# Shaping a Small Binder for a DUF2513 Protein

How does a small protein grip a surface that is part oily and part charged? This site, on a DUF2513 domain-containing protein from *Mycolicibacterium mucogenicum*, mixes aromatic rings with acids, amides and an arginine. A binder has to cover the rings without leaving buried polar groups short of partners. All structures and binding outcomes here come from computation, not measurement.

Target sequence, possibly one domain of the protein: MTEPESGAQNTLRSEILDAAAYDWVPMIEVDQIVTQQQLAAGDSDRFDLVSTVLRALLGEGLVSVGDLPGDGNQVPDWGLSADAAVERVRGMYVDRHGEPEEWQYRIWFGLAQGDDARATSAG

Starting binder, 72 residues: SRPEAQRAFIGLYAEARAAGEEDEFFRTVVEAGPEMLRRAGYPPGASAAQLPFNWEELVEVLRRLLAEKRAQ

The two are predicted to dock like this:
Amino acid sequence: MTEPESGAQNTLRSEILDAAAYDWVPMIEVDQIVTQQQLAAGDSDRFDLVSTVLRALLGEGLVSVGDLPGDGNQVPDWGLSADAAVERVRGMYVDRHGEPEEWQYRIWFGLAQGDDARATSAG
Amino acid sequence: SRPEAQRAFIGLYAEARAAGEEDEFFRTVVEAGPEMLRRAGYPPGASAAQLPFNWEELVEVLRRLLAEKRAQ
Repeated sequence: MTEPESGAQNTLRSEILDAAAYDWVPMIEVDQIVTQQQLAAGDSDRFDLVSTVLRALLGEGLVSVGDLPGDGNQVPDWGLSADAAVERVRGMYVDRHGEPEEWQYRIWFGLAQGDDARATSAG
Repeated sequence: SRPEAQRAFIGLYAEARAAGEEDEFFRTVVEAGPEMLRRAGYPPGASAAQLPFNWEELVEVLRRLLAEKRAQ
């Protein structure tokens, strides 16, 4: 294995899930967790870390990602596959990182609804 | 209590969406970043990523900025 389990990955994953369990999470909050917890040494590491963790969370069906729901009780959901969702997040967050209005409050995460939430229930 | 700030943010967004002003709303939200950095004592040019996330401060600053834009 080229790399053992990353403590940074586990930390970011836990913090996103803890925040999402409370309420929806904007992309700026994800980015601030990385900075405040000192999880990445530079932008390249930050972008790789965030992409890896989001791909896992979306692929495992633990969160969904989308626009801020207008009326408050929907979940943020673009309706994309996990890979397509990560690519859209990267096109906004990574490719336009210097354009904060393109990602900070336009990408939102929430706990997944329905079967995915039930699949993770320990009961 | 803690969700009050988040609910207030969503309410401000819903108002802007109903008015067809979503793009301006999100631009204004981003403008809150520099003000929050100044209030926290950061030097000019600091990244908003350096702030711990604070829903209450965000909403307070956002309301002020939106009110200022309405007054123009």

The binder's first helix lies against target Y22, D23, W24, L68, G70 and W108. Its second meets target P100, E101, Y105 and R106. A loop then runs along target Q32, T35 and Q36, and a third helix reaches target P26, Y105 and W108. Every change below is made in the binder.

## 1. What does R27P do in the second helix?

The score is about level, so the starting design stays. The arginine only grazes target E101, and proline makes no lasting contact. Binder Q50 also loses a backbone hydrogen bond to target Q36. Proline usually strains a helix, but no net cost shows here.

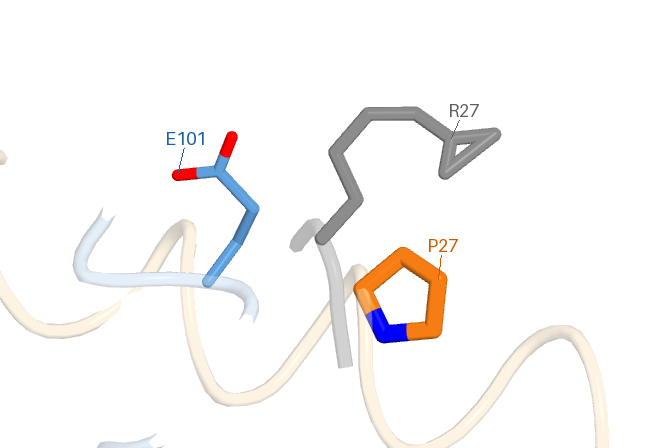
R27P near target E101, with the old side chain gray, the new one orange and the target blue. Dashes in these pictures mark polar contacts in a single prediction; the text follows the consensus of the predictions, so the two can differ.

## 2. How does R17W+V29D+L51R fare?

This variant is inferior by the score. It alters the first helix, second helix and loop, where binder R17, V29 and L51 meet target G70, Y105 and Q32, respectively. The new complex cannot be modelled with confidence. An acid beside a tyrosine ring may be costly, but no change can be singled out.

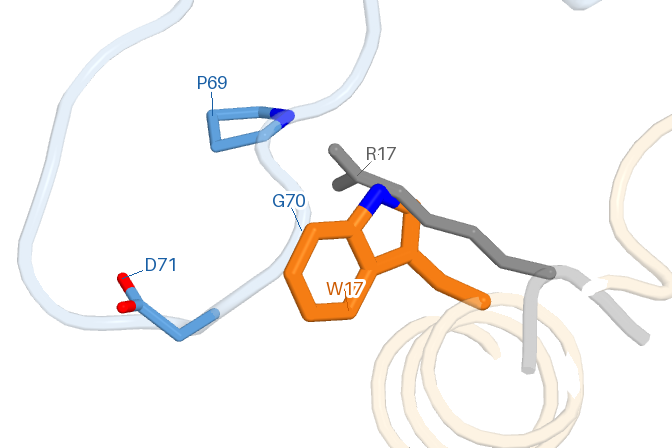
R17W with target P69, G70 and D71.

## 3. What follows from P34R in the second helix?

A large predicted gain follows, and this becomes the best design so far. Proline has no steady contact, and arginine merely brushes target P100. Elsewhere, binder R27 settles against target E101, and binder A49 against target D31 and Q32, while binder Q6, P52 and F53 give up contacts. Removing proline may relax the helix, or the positive charge may suit this acidic site.

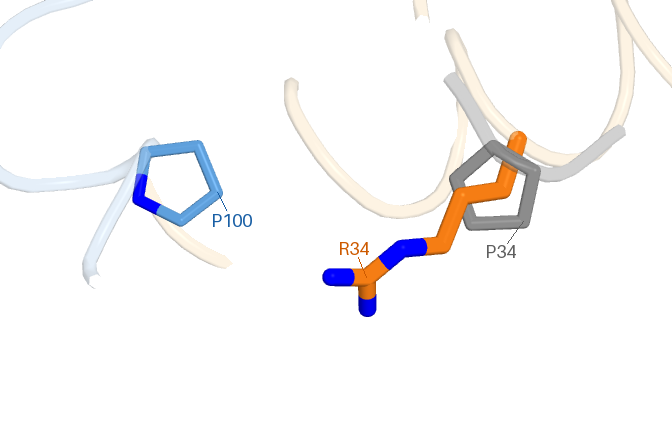
P34R beside target P100.

## 4. Where does D23N+F26W+A48R lead?

It leads to a large predicted loss, with no reliable placement of the binder. In the second helix, binder D23 normally forms a salt bridge with target R106, and binder F26 rests on target Y105 and R106. In the loop, binder A48 makes a backbone hydrogen bond to target Q32. Lost charge or added bulk could be responsible.

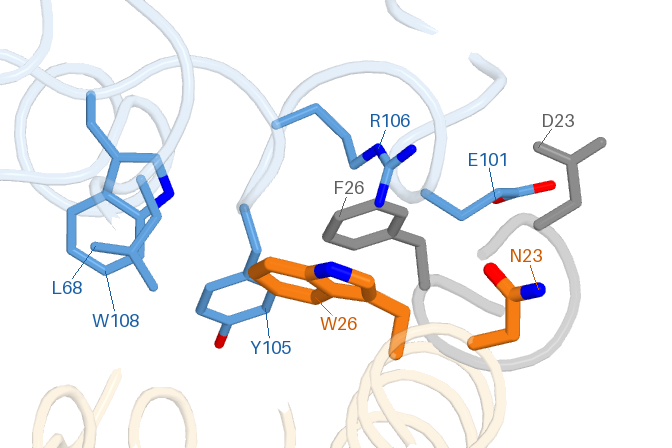
F26W and D23N with target L68, E101, Y105, R106 and W108.

## 5. How does the first helix take I10H?

By the score, the variant is inferior. Isoleucine lies against target W24 and L68. Histidine keeps W24, trades L68 for P69 and W108, and hydrogen-bonds to the P69 backbone. Binder L51 meanwhile loses its bond to target Q36. A new hydrogen bond may not repay putting a polar ring in an oily patch.

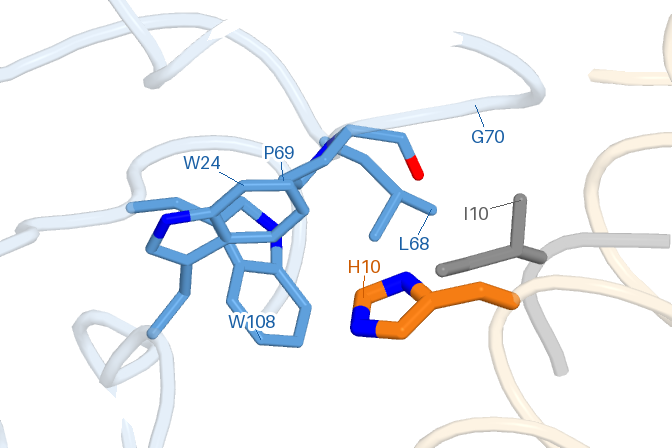
I10H among target W24, L68, P69, G70 and W108.

## 6. What does A49S bring to the loop?

The prediction hardly moves, and the change is not kept. Serine preserves alanine's contacts with target D31, Q32, T35 and Q36 and adds a hydrogen bond to T35. Binder L51, however, loses its backbone bond to target Q36, so the effects may cancel.

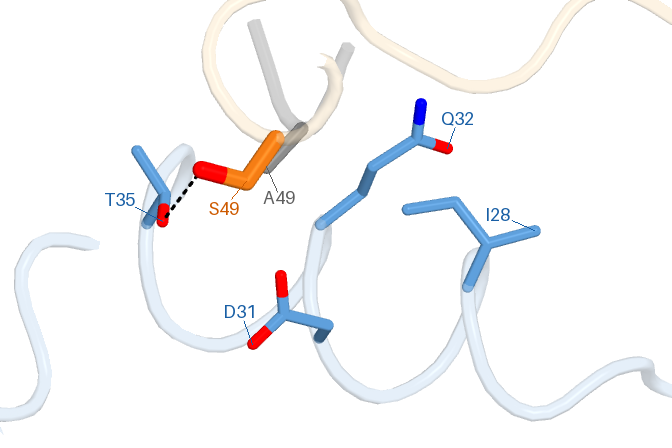
A49S with target I28, D31, Q32 and T35.

## 7. And L51A, in the same loop?

Here we get a predicted loss. Alanine retains leucine's backbone hydrogen bonds to target Q32 and Q36, but neighbouring binder Q50 loses its bond to Q36. The leucine side chain may help hold the loop in shape.

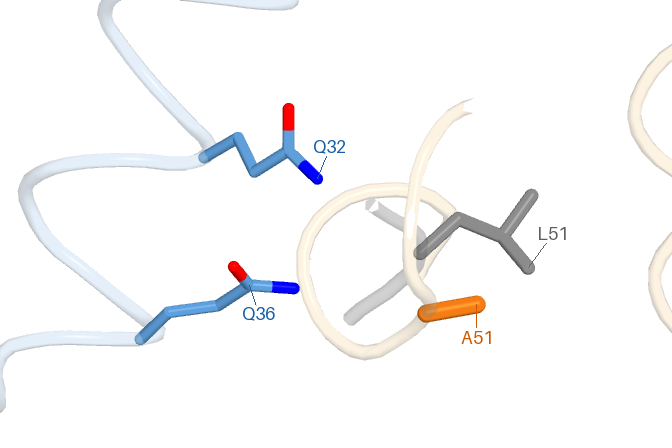
L51A beside target Q32 and Q36.

## 8. What happens with E22R in the second helix?

The variant is far inferior by the score, although neither residue steadily touches the target. Binder F9, I10 and L51 lose contacts with target Y105, L68 and Q36, respectively, while other contacts appear. Reversing the charge may disturb the binder itself, but the local contacts offer no explanation.

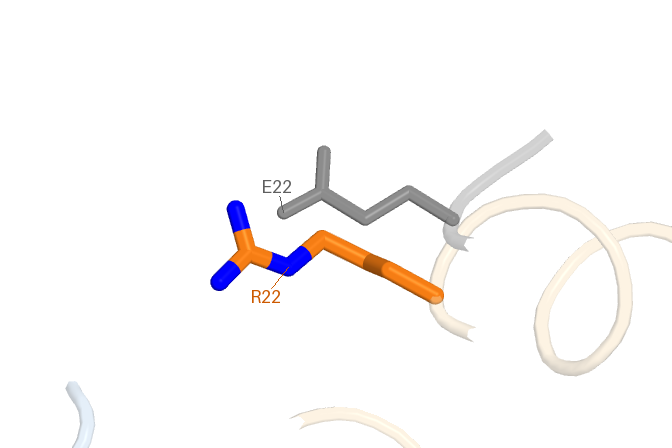
E22R, with no target residue close enough to draw.

## 9. What comes of Y13D in the first helix?

The predicted loss is large. Tyrosine rests on target L68, which aspartate scarcely reaches. A short, charged side chain probably makes a poor cover for leucine, and new contacts from binder F53 do not compensate.

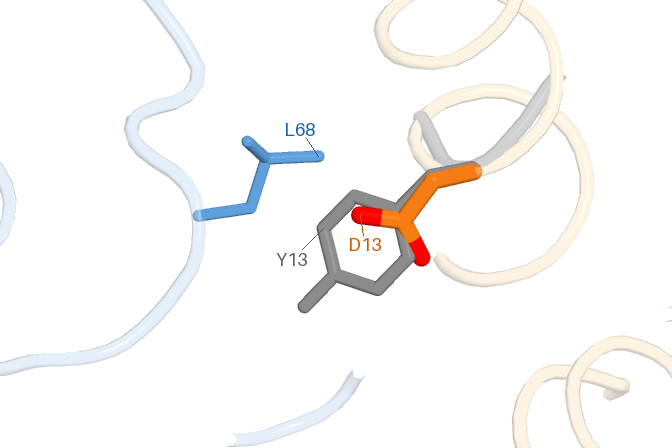
Y13D beside target L68.

## 10. How does F26M+L51K+F53Y compare?

It is inferior by the score. In the second helix, methionine keeps target Y105 and R106 and adds E101. In the loop, lysine drops the backbone bond to target Q36, while tyrosine lies against target I28, Q32 and Y105, where phenylalanine only skims E29 and Q32. Binder R17 and E22 even gain salt bridges to target D67 and R106. Added contacts evidently guarantee nothing, and the cause remains unresolved.

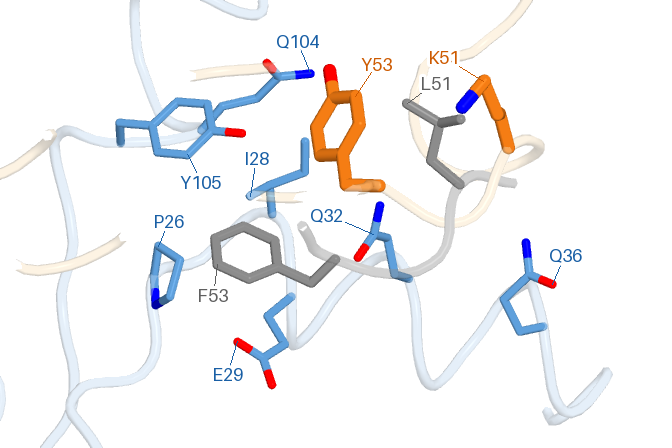
F53Y and L51K with target P26, I28, E29, Q32, Q36, Q104 and Y105.

## 11. What does F26Y do in the second helix?

Adding this one hydroxyl gives a predicted loss. Both rings sit on target Y105 and R106, so the contacts do not explain it. Perhaps the hydroxyl sheds water without finding a partner.

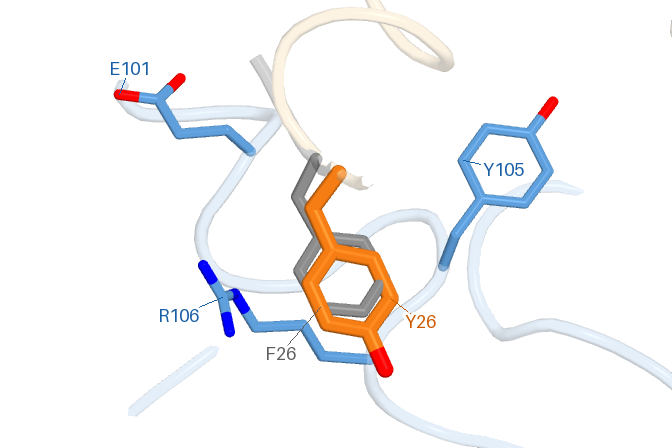
F26Y with target E101, Y105 and R106.

## 12. What about L51R on its own?

The score puts it far below the best design so far. Leucine's backbone bonds to target Q32 and Q36 give way to glancing contact. As with alanine, the loop may lack leucine's support, and the charge could unsettle it further.

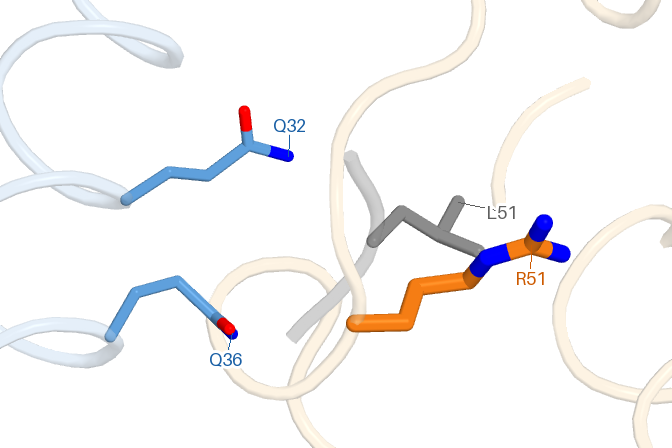
L51R beside target Q32 and Q36.

## 13. How does the second helix respond to R27H+V29H+R34F?

The result is a large predicted loss. Beforehand, binder R27 lies on target E101, binder V29 on target Y105, and binder R34 just reaches target P100. Afterwards, the binder's position is uncertain. Removing positive charge or crowding the tyrosine might each contribute.

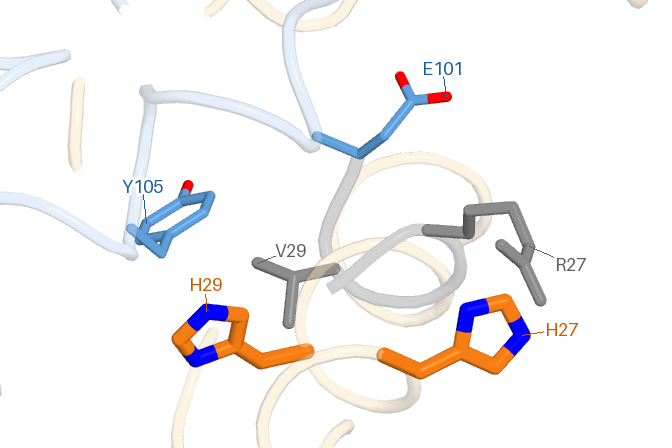
V29H and R27H with target E101 and Y105.

## 14. What is the effect of V30T in that helix?

This variant is far inferior by the score. Valine touches target P100 and E101, but threonine holds only E101, and binder I10 slips off target L68. The two side chains are similar in shape, which suggests that the proline ring needs a nonpolar neighbour.

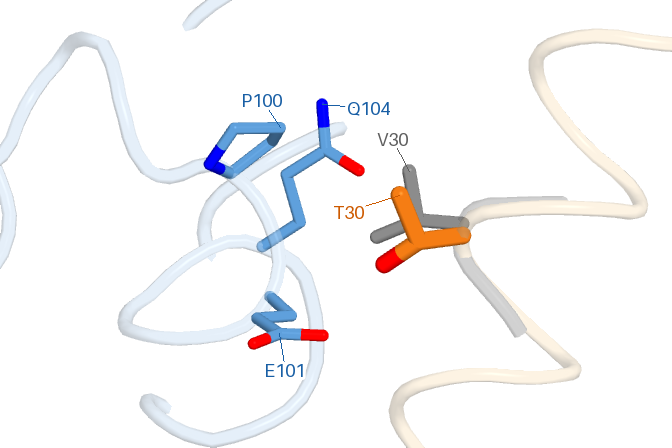
V30T with target P100, E101 and Q104.

## 15. Further along that helix, what does G33H do?

It brings a predicted gain and is carried forward. Glycine has no steady contact, whereas histidine lies against target Y105 and hydrogen-bonds to both Y105 and Q104. Binder Q6 also regains target D23. The ring appears to fill vacant space while satisfying its own polar atoms.

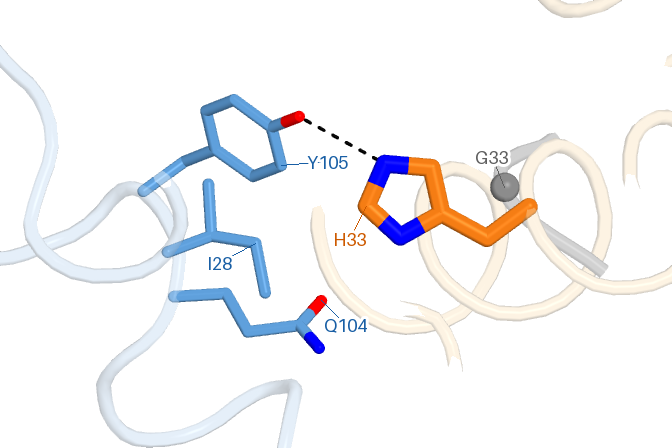
G33H with target I28, Q104 and Y105.

## 16. How does A49S+F53A+W55F fare?

It is superior by the score and becomes the best design so far. In the loop, serine adds a hydrogen bond to target T35, and both positions 49 and 53 release target Q32, with alanine still touching target E29. In the third helix, phenylalanine keeps target Y105 and W108 but leaves P26. Smaller side chains may let the binder seat more comfortably. A49S alone was neutral in an earlier design, and no single change can claim the credit.

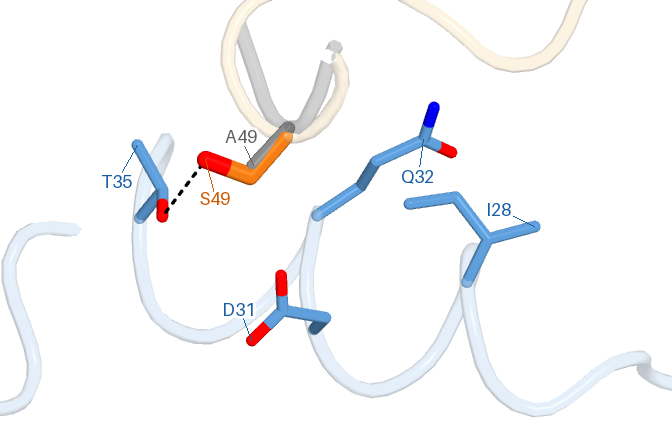
A49S with target I28, D31, Q32 and T35.

## 17. What does I10V do in the first helix?

The score is essentially unchanged, so isoleucine stays. Valine keeps target L68 but loses W24, while binder R2 picks up target Y22. Compared with histidine, this suggests that staying nonpolar matters more than exact length.

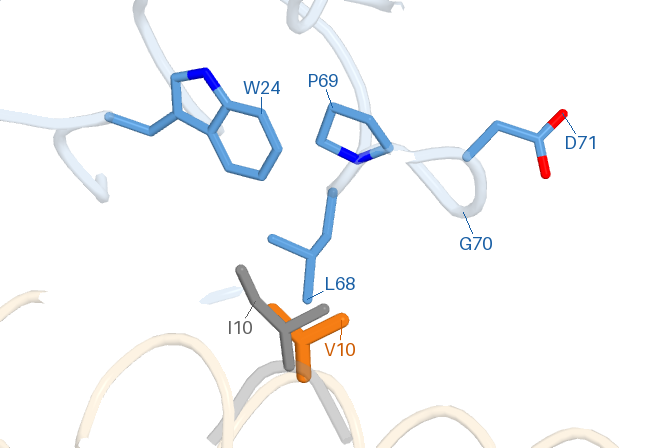
I10V with target W24, L68, P69, G70 and D71.

## 18. What results from I10H+Y13V+F55L?

The combination gives a predicted loss. In the first helix, both new residues still touch target L68, but position 10 loses target W24, and binder F9 leaves L68. In the third helix, leucine loses phenylalanine's hold on target Y105 and W108. Thinner nonpolar coverage is a plausible cause, though I10H was already unfavorable alone in an earlier design.

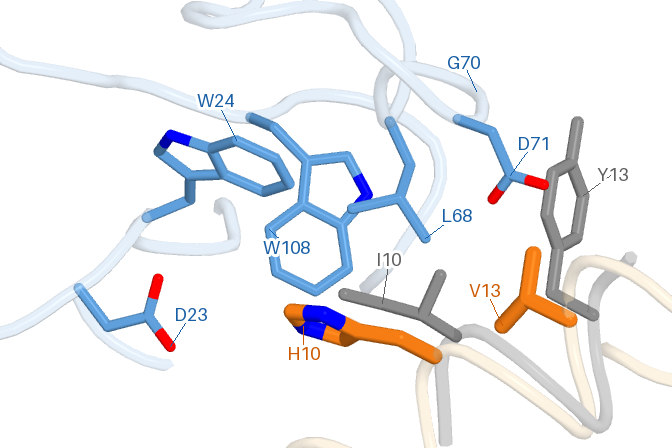
I10H and Y13V with target D23, W24, L68, G70, D71 and W108.

## What does this target want from a binder?

The best design overall is variant 16, carrying G33H+P34R+A49S+F53A+W55F. It is far superior to the start by the score, and its interface is modelled with confidence.

Final binder: SRPEAQRAFIGLYAEARAAGEEDEFFRTVVEAHREMLRRAGYPPGASASQLPANFEELVEVLRRLLAEKRAQ

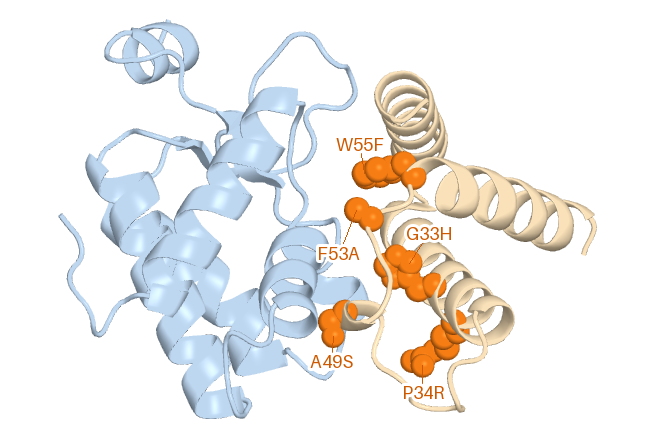
The final complex, with the target pale blue, the binder pale orange and the changed side chains as orange spheres.

The predictions favor a largely nonpolar cover for target W24, L68, Y105 and W108, supplied by binder F9, I10, Y13, F26, V29, F55 and L58. Valine also serves at binder position 10, and phenylalanine is preferred to tyrosine at 26. Binder V30 provides a nonpolar partner for target P100.

Around this patch, they favor histidine at binder position 33, bonding to target Q104 and Y105, and arginine over proline at 34. The final model also pairs binder D23 with target R106 and binder R2 with target E29, though neither salt bridge is tested alone. The loop from binder positions 48 to 51 holds target Q32 and Q36 through backbone hydrogen bonds and fares best with leucine at 51. Small residues at 49 and 53 and phenylalanine at 55 are favored as a set.

The predictions argue against histidine at binder position 10, aspartate at 13, threonine at 30, and alanine or arginine at 51. They also disfavor reversing the charge of binder E22, even though it makes no steady contact with the target in the final design.